# Editing an antibody against a DUF3347 protein

The target is a DUF3347 domain-containing protein from Bacteroidota.

Target sequence: MKNCMKSIVVIFVFLVGLQHVNAQETVLKEVLLTTLNSVNELDLSNLKTEDLMEYNTGLTDRIYEILESDKVEKEKVEAMKILSNDTERDLTDLLGKKMHKKYVKLMEDQLKPLIKKDKTLKHLF

Starting antibody Fv, with heavy and light chains each numbered sequentially: VH: QVQLQQPGAELVQPGTSVRLSCKASGYFFDEALIHWVKQRPGQGLEWIGEISMKDGSTNYNEKFKTKATLTVDKSSSTAYMQLSSLTSEDSAVYYCTRQNRRSRVYSYWGQGTLVTVSA VL: DIQMTQSPASLSASVGETVTITCRASGNIGNNLAWYQQKQGKSPQLLVYNANILADGVPSRFSGSESGTQYSLKINSLQPEDFGSYYCQHSDPGSTTFGSGTKLELK

Predicted structure:
Amino acid sequence: MKNCMKSIVVIFVFLVGLQHVNAQETVLKEVLLTTLNSVNELDLSNLKTEDLMEYNTGLTDRIYEILESDKVEKEKVEAMKILSNDTERDLTDLLGKKMHKKYVKLMEDQLKPLIKKDKTLKHLF
Amino acid sequence: QVQLQQPGAELVQPGTSVRLSCKASGYFFDEALIHWVKQRPGQGLEWIGEISMKDGSTNYNEKFKTKATLTVDKSSSTAYMQLSSLTSEDSAVYYCTRQNRRSRVYSYWGQGTLVTVSA
Amino acid sequence: DIQMTQSPASLSASVGETVTITCRASGNIGNNLAWYQQKQGKSPQLLVYNANILADGVPSRFSGSESGTQYSLKINSLQPEDFGSYYCQHSDPGSTTFGSGTKLELK
């Protein structure tokens, strides 16, 4: 199960790597959203999972507004840290303090391949 | 926590219009689907319609197509319902509620706005 | 185009009794049926979704069931806080229908 997720991410990015920048960014965005929503290991209710997935759709859009901006890397990192503070507040409210900590630990592991592609993402969690 | 904030009461004259607000707070609600429900005193729940916070698209109960107009202000995370040509039949509590997209149920409700159309 | 027929319209019961409220759908809706409780002067609250799954925090004395197009909400051993109104609900994309409601009153 875990190996299938990592394999899908690598294959997907590789297949689109040399075509169009906009198409490549769209593929990476969908992979990020899928990763943020990969919460089967957490014991969330169905309704809580639906709320998280809806939140993560908006979060992914905001992340890519930063990454696609004309800002220099330092400014993108600063914007990501600001977004990270908002995200911590929102997800703590949504999930509760204990479950939020579990989610962050899961995401630190699951986001590693994406962070290698864009180091700005390490500042999200 | 998700909260939908509605004014408590509106006292209005027959033949006028009123615009009811439903302000979302707590999370990002860029993708929310906001529904409106009418309840006359001592009566049941009646679905009025829905609106997407993302693109403003709507669906209405046929009964309310000429009575209610749903809009959104994305920048303030606020949904609005305008009721036109008010009569005593429009005196009711009006709830806004957020629909869970997969389950199509209503987990989050505003406290309701009591609209009273004076005699 | 689904209609929901809810019964009874009112029901009187004592604390400790078990009651059942029903909704019948005019067509096949599968498990796409929810139950709400509304206490006097308050907003509705989700009790049951997907016909038989309790929402978070709902006591286990509540249960939902389905048989064909008939759906039931059962409340075992009524508590004082259970008195109020109950509604079933079904939604399709772009359309929502509530049952007419059941008022559960203290005898």

All structures and effects described here come from computational prediction, not measurement, and real binding may differ.

## Round 1: heavy Y27K and F28Q

Making Y27K and F28Q together in the heavy chain's CDR-H1 loop is predicted to be strongly deleterious. In the starting design, heavy Tyr27 rests against the target's Tyr55, Asp93 and Leu94, while heavy Phe28 grazes target Arg62. With both rings replaced by flexible polar side chains, the complex can no longer be placed reliably. Lost hydrophobic packing is a plausible cause, though the edits cannot be judged separately. The starting design remains the baseline.

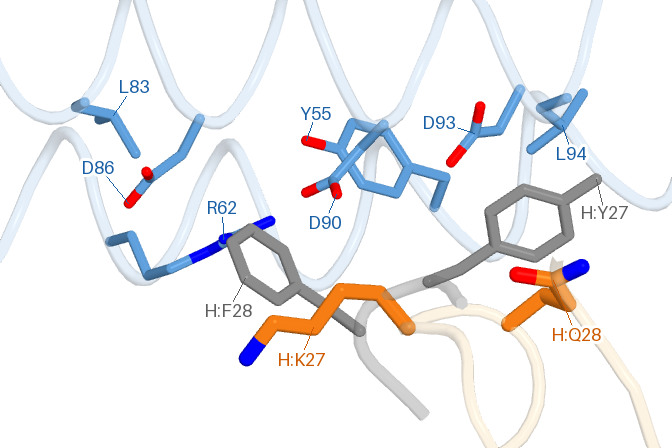
Heavy Y27K and F28Q near target Tyr55, Arg62, Asp93 and Leu94, with old side chains in gray, new ones in orange and target residues in blue. Each close-up shows one of several predicted models, with close polar atoms joined by dashes; the discussion ignores those that don't recur across predictions.

## Round 2: heavy G26Y

Heavy G26Y, also in CDR-H1, is expected to enhance affinity. Glycine has no side chain and makes no lasting contact here. Tyrosine reaches target Asp93, packing against it and forming a hydrogen bond. A ring tipped with a hydroxyl probably suits this spot because it covers surface while offering a donor to the carboxylate. Heavy Tyr26 joins the baseline.

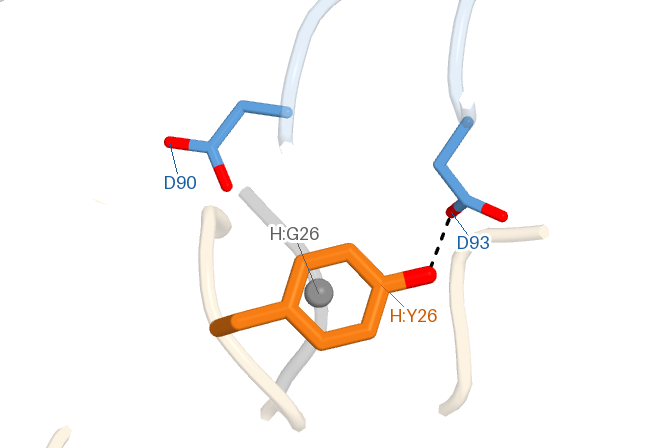
Heavy G26Y beside target Asp90 and Asp93.

## Round 3: heavy F29Y

With heavy F29Y, predicted affinity decreases sharply. Heavy Phe29 has no persistent contact with the target, yet adding a hydroxyl leaves the binding position uncertain. The contacts do not explain this. Phenylalanine at this point in CDR-H1 often supports the loop, so the effect may be indirect and depend on the surrounding residues. The edit is dropped.

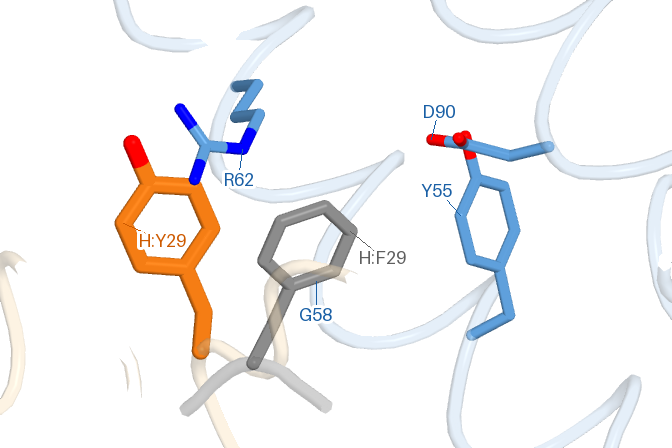
Heavy F29Y, with the variant laid onto the earlier design's pose, near target Tyr55, Gly58, Arg62 and Asp90.

## Round 4: heavy R101Y

In CDR-H3, heavy R101Y is predicted to be neutral. The arginine only skims target Glu50 and Glu54, whereas tyrosine packs against Glu50, Met53 and Glu54 and hydrogen-bonds to Thr57. Heavy Lys54 also gains a salt bridge to target Asp61, and heavy Arg102 meets target Met53.

However, hydrogen bonds disappear between heavy Ala32's backbone and target Glu54, and between heavy Asn100 and target Asp51. The gains and losses appear to cancel, and the baseline keeps its arginine.

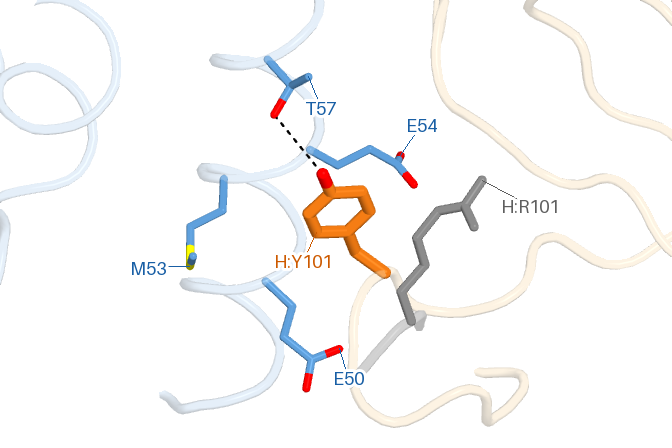
Heavy R101Y with target Glu50, Met53, Glu54 and Thr57.

## Round 5: heavy D30T and N100L

The pair of heavy D30T in CDR-H1 and N100L in CDR-H3 is predicted to be beneficial. Heavy Asp30, which began with a salt bridge to target Arg62, has no stable partner in the current baseline, and threonine just brushes target Gly58. Heavy Leu100 trades the asparagine's hydrogen bond to target Asp51 for packing against Glu50 and Asp51.

The neighbors adjust too. Heavy Tyr26 now packs against target Asp90, heavy Phe28 reaches target Leu83, and heavy Arg101 makes a backbone hydrogen bond with target Glu54. Heavy Tyr27 leaves target Tyr55, while heavy Glu31 and Ala32 lose contacts with target Glu54. A better fit, or one less negative charge near an acidic surface, could account for the gain. Both edits are carried forward.

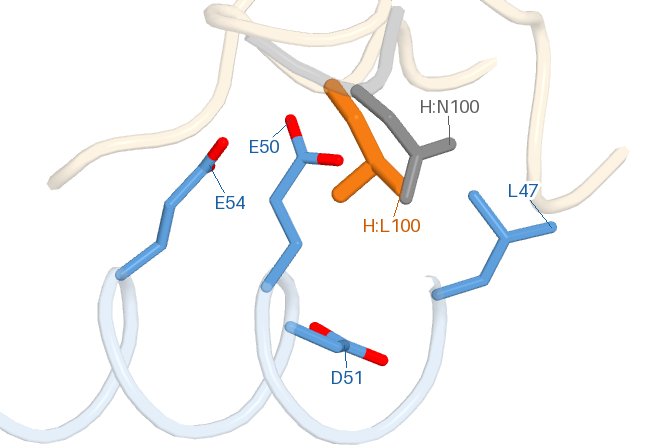
Heavy N100L among target Leu47, Glu50, Asp51 and Glu54.

## Round 6: heavy L100W

Heavy L100W is expected to reduce affinity greatly. Leucine sits against target Glu50 and Asp51, but with tryptophan no dependable arrangement of the complex emerges. The large, rigid indole may not fit a space that accommodates asparagine or leucine. Heavy Leu100 stays.

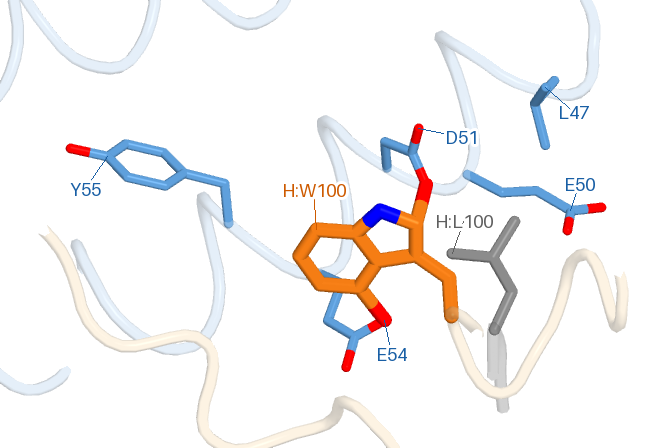
Heavy L100W near target Leu47, Glu50, Asp51, Glu54 and Tyr55.

## Round 7: heavy Y27Q, E31S and R98Y

Predicted affinity falls steeply when heavy Y27Q, E31S and R98Y are combined. Heavy Tyr27 by now only grazes target Arg89 and Asp90, and glutamine packs against Arg62 instead. Heavy Ser31 removes a negative charge near target Asp61, but swaps the glutamate's packing on Thr57 for faint contact with Glu54 and Gly58.

In CDR-H3, heavy Arg98's salt bridges to target Asp51 and Glu54 give way to a tyrosine hydrogen bond with Glu54. Heavy Phe28 also loses its packing on target Arg62 and Leu83, and heavy Arg102 its packing on target Glu50. The missing charge pairing is a likely contributor, though it is not tested alone. The baseline is unchanged.

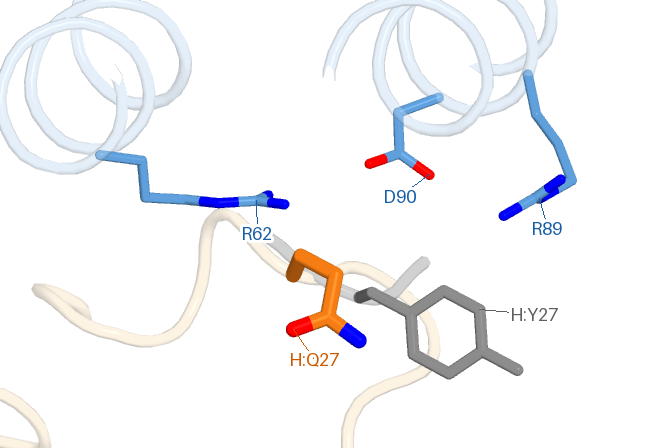
Heavy Y27Q with target Arg62, Arg89 and Asp90.

## Round 8: heavy F29Y

On the present baseline, heavy F29Y is predicted to be neutral. Where phenylalanine has no regular partner, tyrosine hydrogen-bonds to target Asp51, and heavy Tyr26 gains a hydrogen bond to the backbone of target Leu94. The contrast with round 3 suggests that heavy Thr30, Leu100 or both let the loop accommodate the hydroxyl. The new bonds bring no clear predicted benefit, so the edit is not kept.

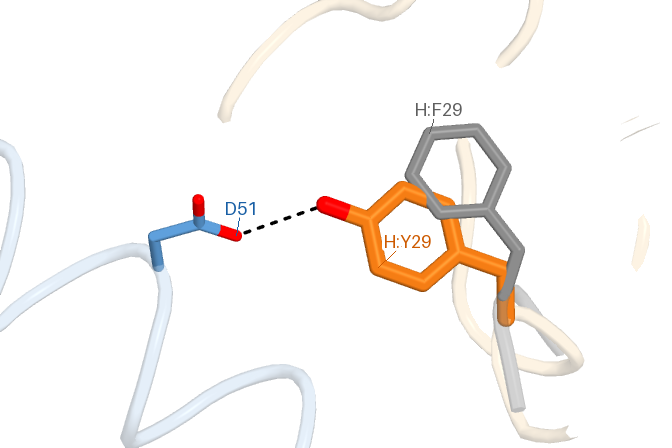
Heavy F29Y beside target Asp51.

## Round 9: heavy Y26G, E31D and R102Q

Together, heavy Y26G, E31D and R102Q are predicted to be highly deleterious. Heavy Tyr26 packs against target Tyr55 and Asp90, whereas glycine only skirts Asp90 and Asp93. The shorter heavy Asp31 hardly reaches target Thr57, and heavy Phe28 loses target Leu83. In CDR-H3, heavy Gln102 preserves the arginine's packing and backbone hydrogen bond with target Glu50.

Given round 2, removing the tyrosine is the leading suspect, although the other edits may contribute. None is retained.

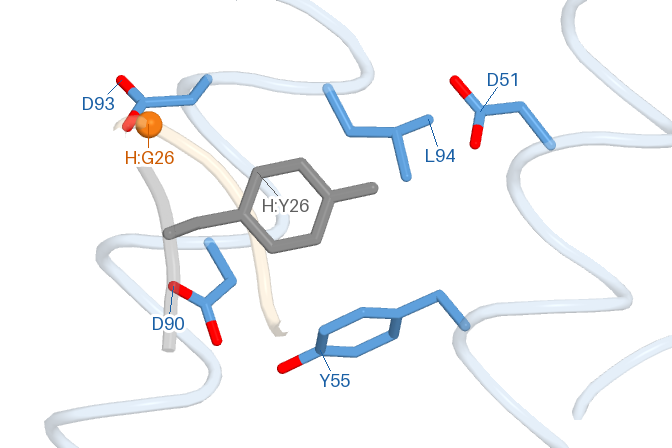
Heavy Y26G near target Asp51, Tyr55, Asp90, Asp93 and Leu94.

## Round 10: heavy E31N, R98Q and R101S

A large drop in predicted affinity follows heavy E31N, R98Q and R101S. In the baseline, heavy Glu31 lies against target Thr57, heavy Arg98 pairs with target Asp51 and Glu54, and heavy Arg101 meets Glu54 through packing and a backbone hydrogen bond. The variant has no trustworthy docked position. Removing two positive charges opposite an acidic helix may outweigh any relief of repulsion between heavy Glu31 and target Asp61. The baseline stands.

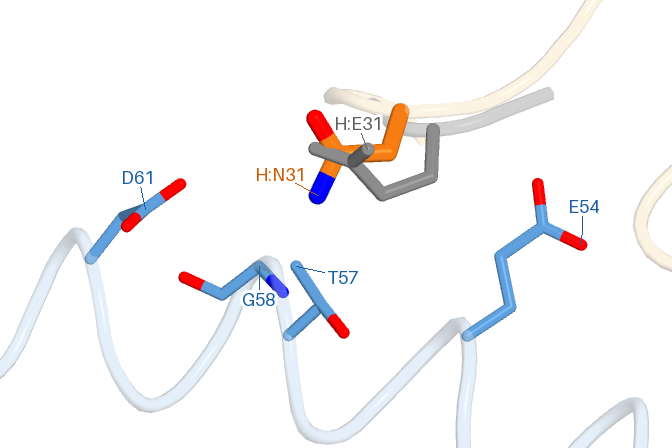
Heavy E31N near target Glu54, Thr57, Gly58 and Asp61.

## Round 11: heavy Y27V, F28D and L100T

Heavy Y27V, F28D and L100T are jointly expected to reduce affinity severely. They replace heavy Tyr27's light contact with target Arg89 and Asp90, heavy Phe28's packing on target Tyr55, Arg62 and Leu83, and heavy Leu100's packing on target Glu50 and Asp51. The resulting complex is too uncertain to assign contacts. Aspartate seems a poor match for the largely hydrophobic patch around heavy position 28, but all three side chains shrink and any could matter. All are discarded.

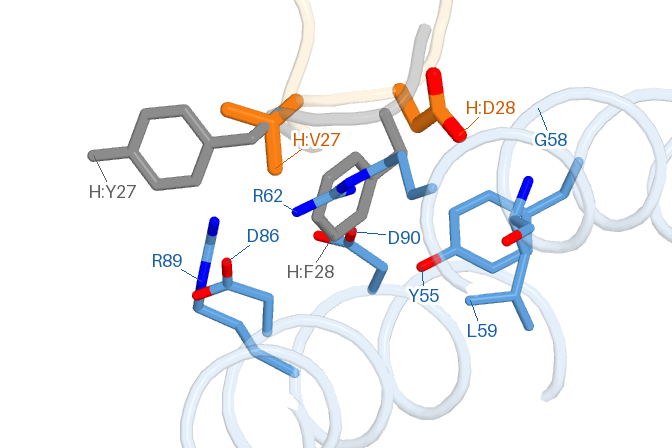
Heavy F28D and Y27V near target Tyr55, Leu59, Arg62, Asp86, Arg89 and Asp90.

## Round 12: heavy F28M, F29Y and R102Q

Predicted affinity increases with heavy F28M, F29Y and R102Q. Heavy Met28 keeps the phenylalanine's contacts with target Tyr55, Arg62 and Leu83 and adds Leu59, perhaps because a flexible hydrophobic chain follows this surface more closely. Heavy Tyr29, unlike Phe29, hydrogen-bonds to target Asp51 and packs against Glu54 and Tyr55. Heavy Gln102 holds target Glu50 as the arginine did.

Heavy Tyr26 and Tyr27 gain hydrogen bonds to target Asp93 and Asp86, respectively, while heavy Glu31 slips off target Thr57. Since F29Y alone is predicted to be neutral on this baseline, the gain seems to need at least one of its companions. All three enter the baseline.

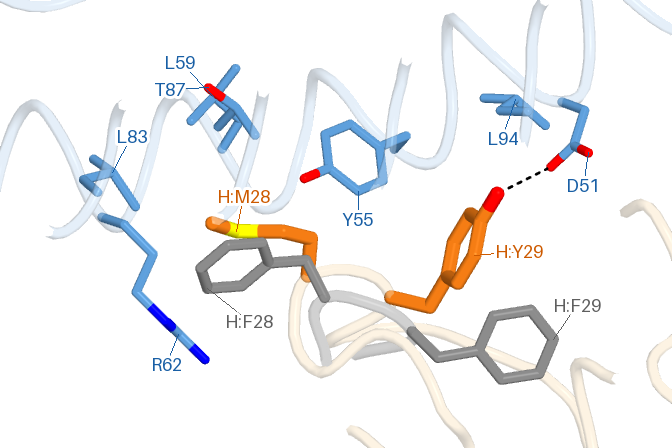
Heavy F28M and F29Y with target Asp51, Tyr55, Leu59, Arg62, Leu83 and Leu94.

## Round 13: heavy Y29E

Heavy Y29E is predicted to be strongly deleterious. The tyrosine's hydrogen bond to target Asp51 and its packing on Glu54 and Tyr55 vanish, and glutamate finds no lasting partner. Heavy Tyr26 and Tyr27 lose their hydrogen bonds to target Asp93 and Asp86, although heavy Glu31 regains target Thr57. Replacing a ring with a negative charge near the target's carboxylates probably unsettles the wider loop. Heavy Tyr29 is kept.

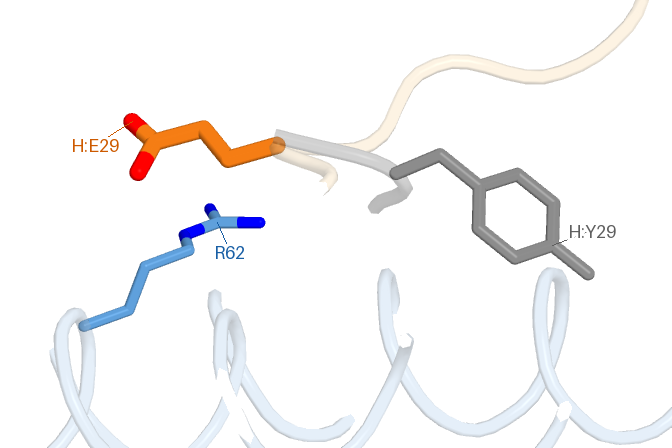
Heavy Y29E, with the old binder laid onto the new pose, shown with target Arg62.

## Round 14: heavy A32M, heavy R101K and light G94T

Combining heavy A32M, heavy R101K and light G94T is expected to enhance affinity. Neither heavy position 32 in CDR-H1 nor light position 94 in CDR-L3 consistently touches the target, before or after. Heavy Lys101 retains the arginine's positive charge and its backbone hydrogen bonds with target Glu50 and Glu54. The only added contact is heavy Tyr29 packing against target Asp51. That does little to explain the gain, which may come from subtle changes in loop shape. All three edits are kept.

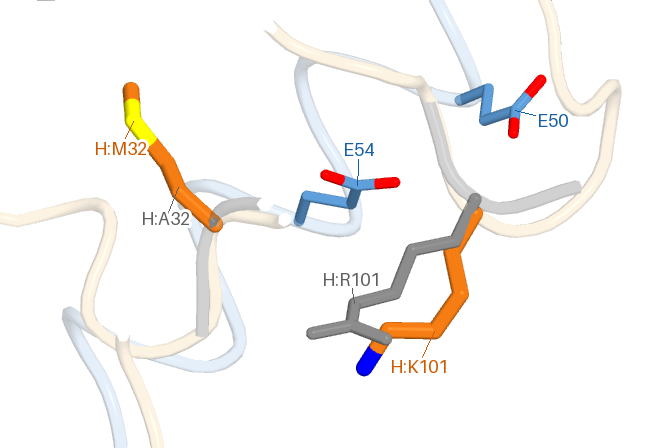
Heavy R101K and A32M, shown with target Glu50 and Glu54.

## What this target wants

The round 14 design is the best overall, with a confidently modelled interface and far higher predicted affinity than the start. It carries heavy G26Y, F28M, F29Y, D30T, A32M, N100L, R101K and R102Q, plus light G94T.

Final sequence: VH: QVQLQQPGAELVQPGTSVRLSCKASYYMYTEMLIHWVKQRPGQGLEWIGEISMKDGSTNYNEKFKTKATLTVDKSSSTAYMQLSSLTSEDSAVYYCTRQLKQSRVYSYWGQGTLVTVSA VL: DIQMTQSPASLSASVGETVTITCRASGNIGNNLAWYQQKQGKSPQLLVYNANILADGVPSRFSGSESGTQYSLKINSLQPEDFGSYYCQHSDPTSTTFGSGTKLELK

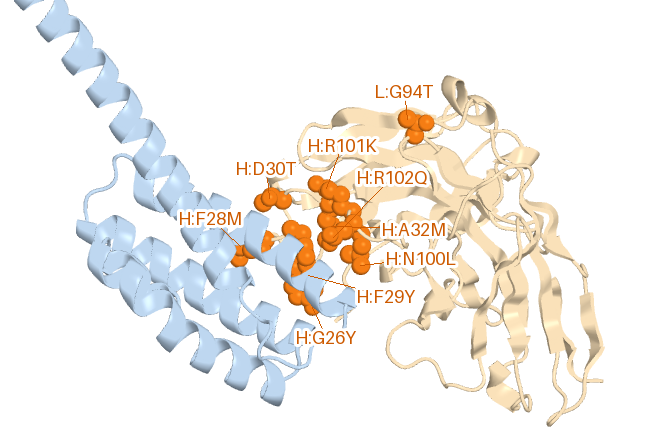
The whole final complex, with the target in pale blue, the binder in pale orange and side chains that differ from the start as orange spheres.

The predictions favor heavy-chain loops that combine packing with hydrogen bonds to the target's acidic helices. In CDR-H1, that means tyrosine at position 26 for target Asp93, tyrosine at 27 for target Arg62 and Asp86, and a hydrophobic residue such as methionine at 28 for target Tyr55, Leu59 and Leu83. Heavy position 29 suits a ring, with tyrosine reaching target Asp51 when its neighbors allow.

In CDR-H3, the favored pattern is Arg98 paired with target Asp51 and Glu54, and a medium-sized leucine at 100. Heavy positions 101 to 103 grip target Glu50 through backbone hydrogen bonds, which may explain why 101 and 102 accept some variation. Heavy Ser103 and Tyr108 add side-chain hydrogen bonds to target Glu50 and Asp51, respectively. At the edge, light Tyr49 meets target Leu47 and light Asp56 meets target Ser45.

The predictions argue against tryptophan at heavy 100 and glutamate at heavy 29. On evidence from combined edits only, they also disfavor polar residues at heavy 28 and the loss of heavy Tyr27 or Arg98. Heavy Glu31 remains close to the like-charged target Asp61, but no design that replaces it is predicted to do better.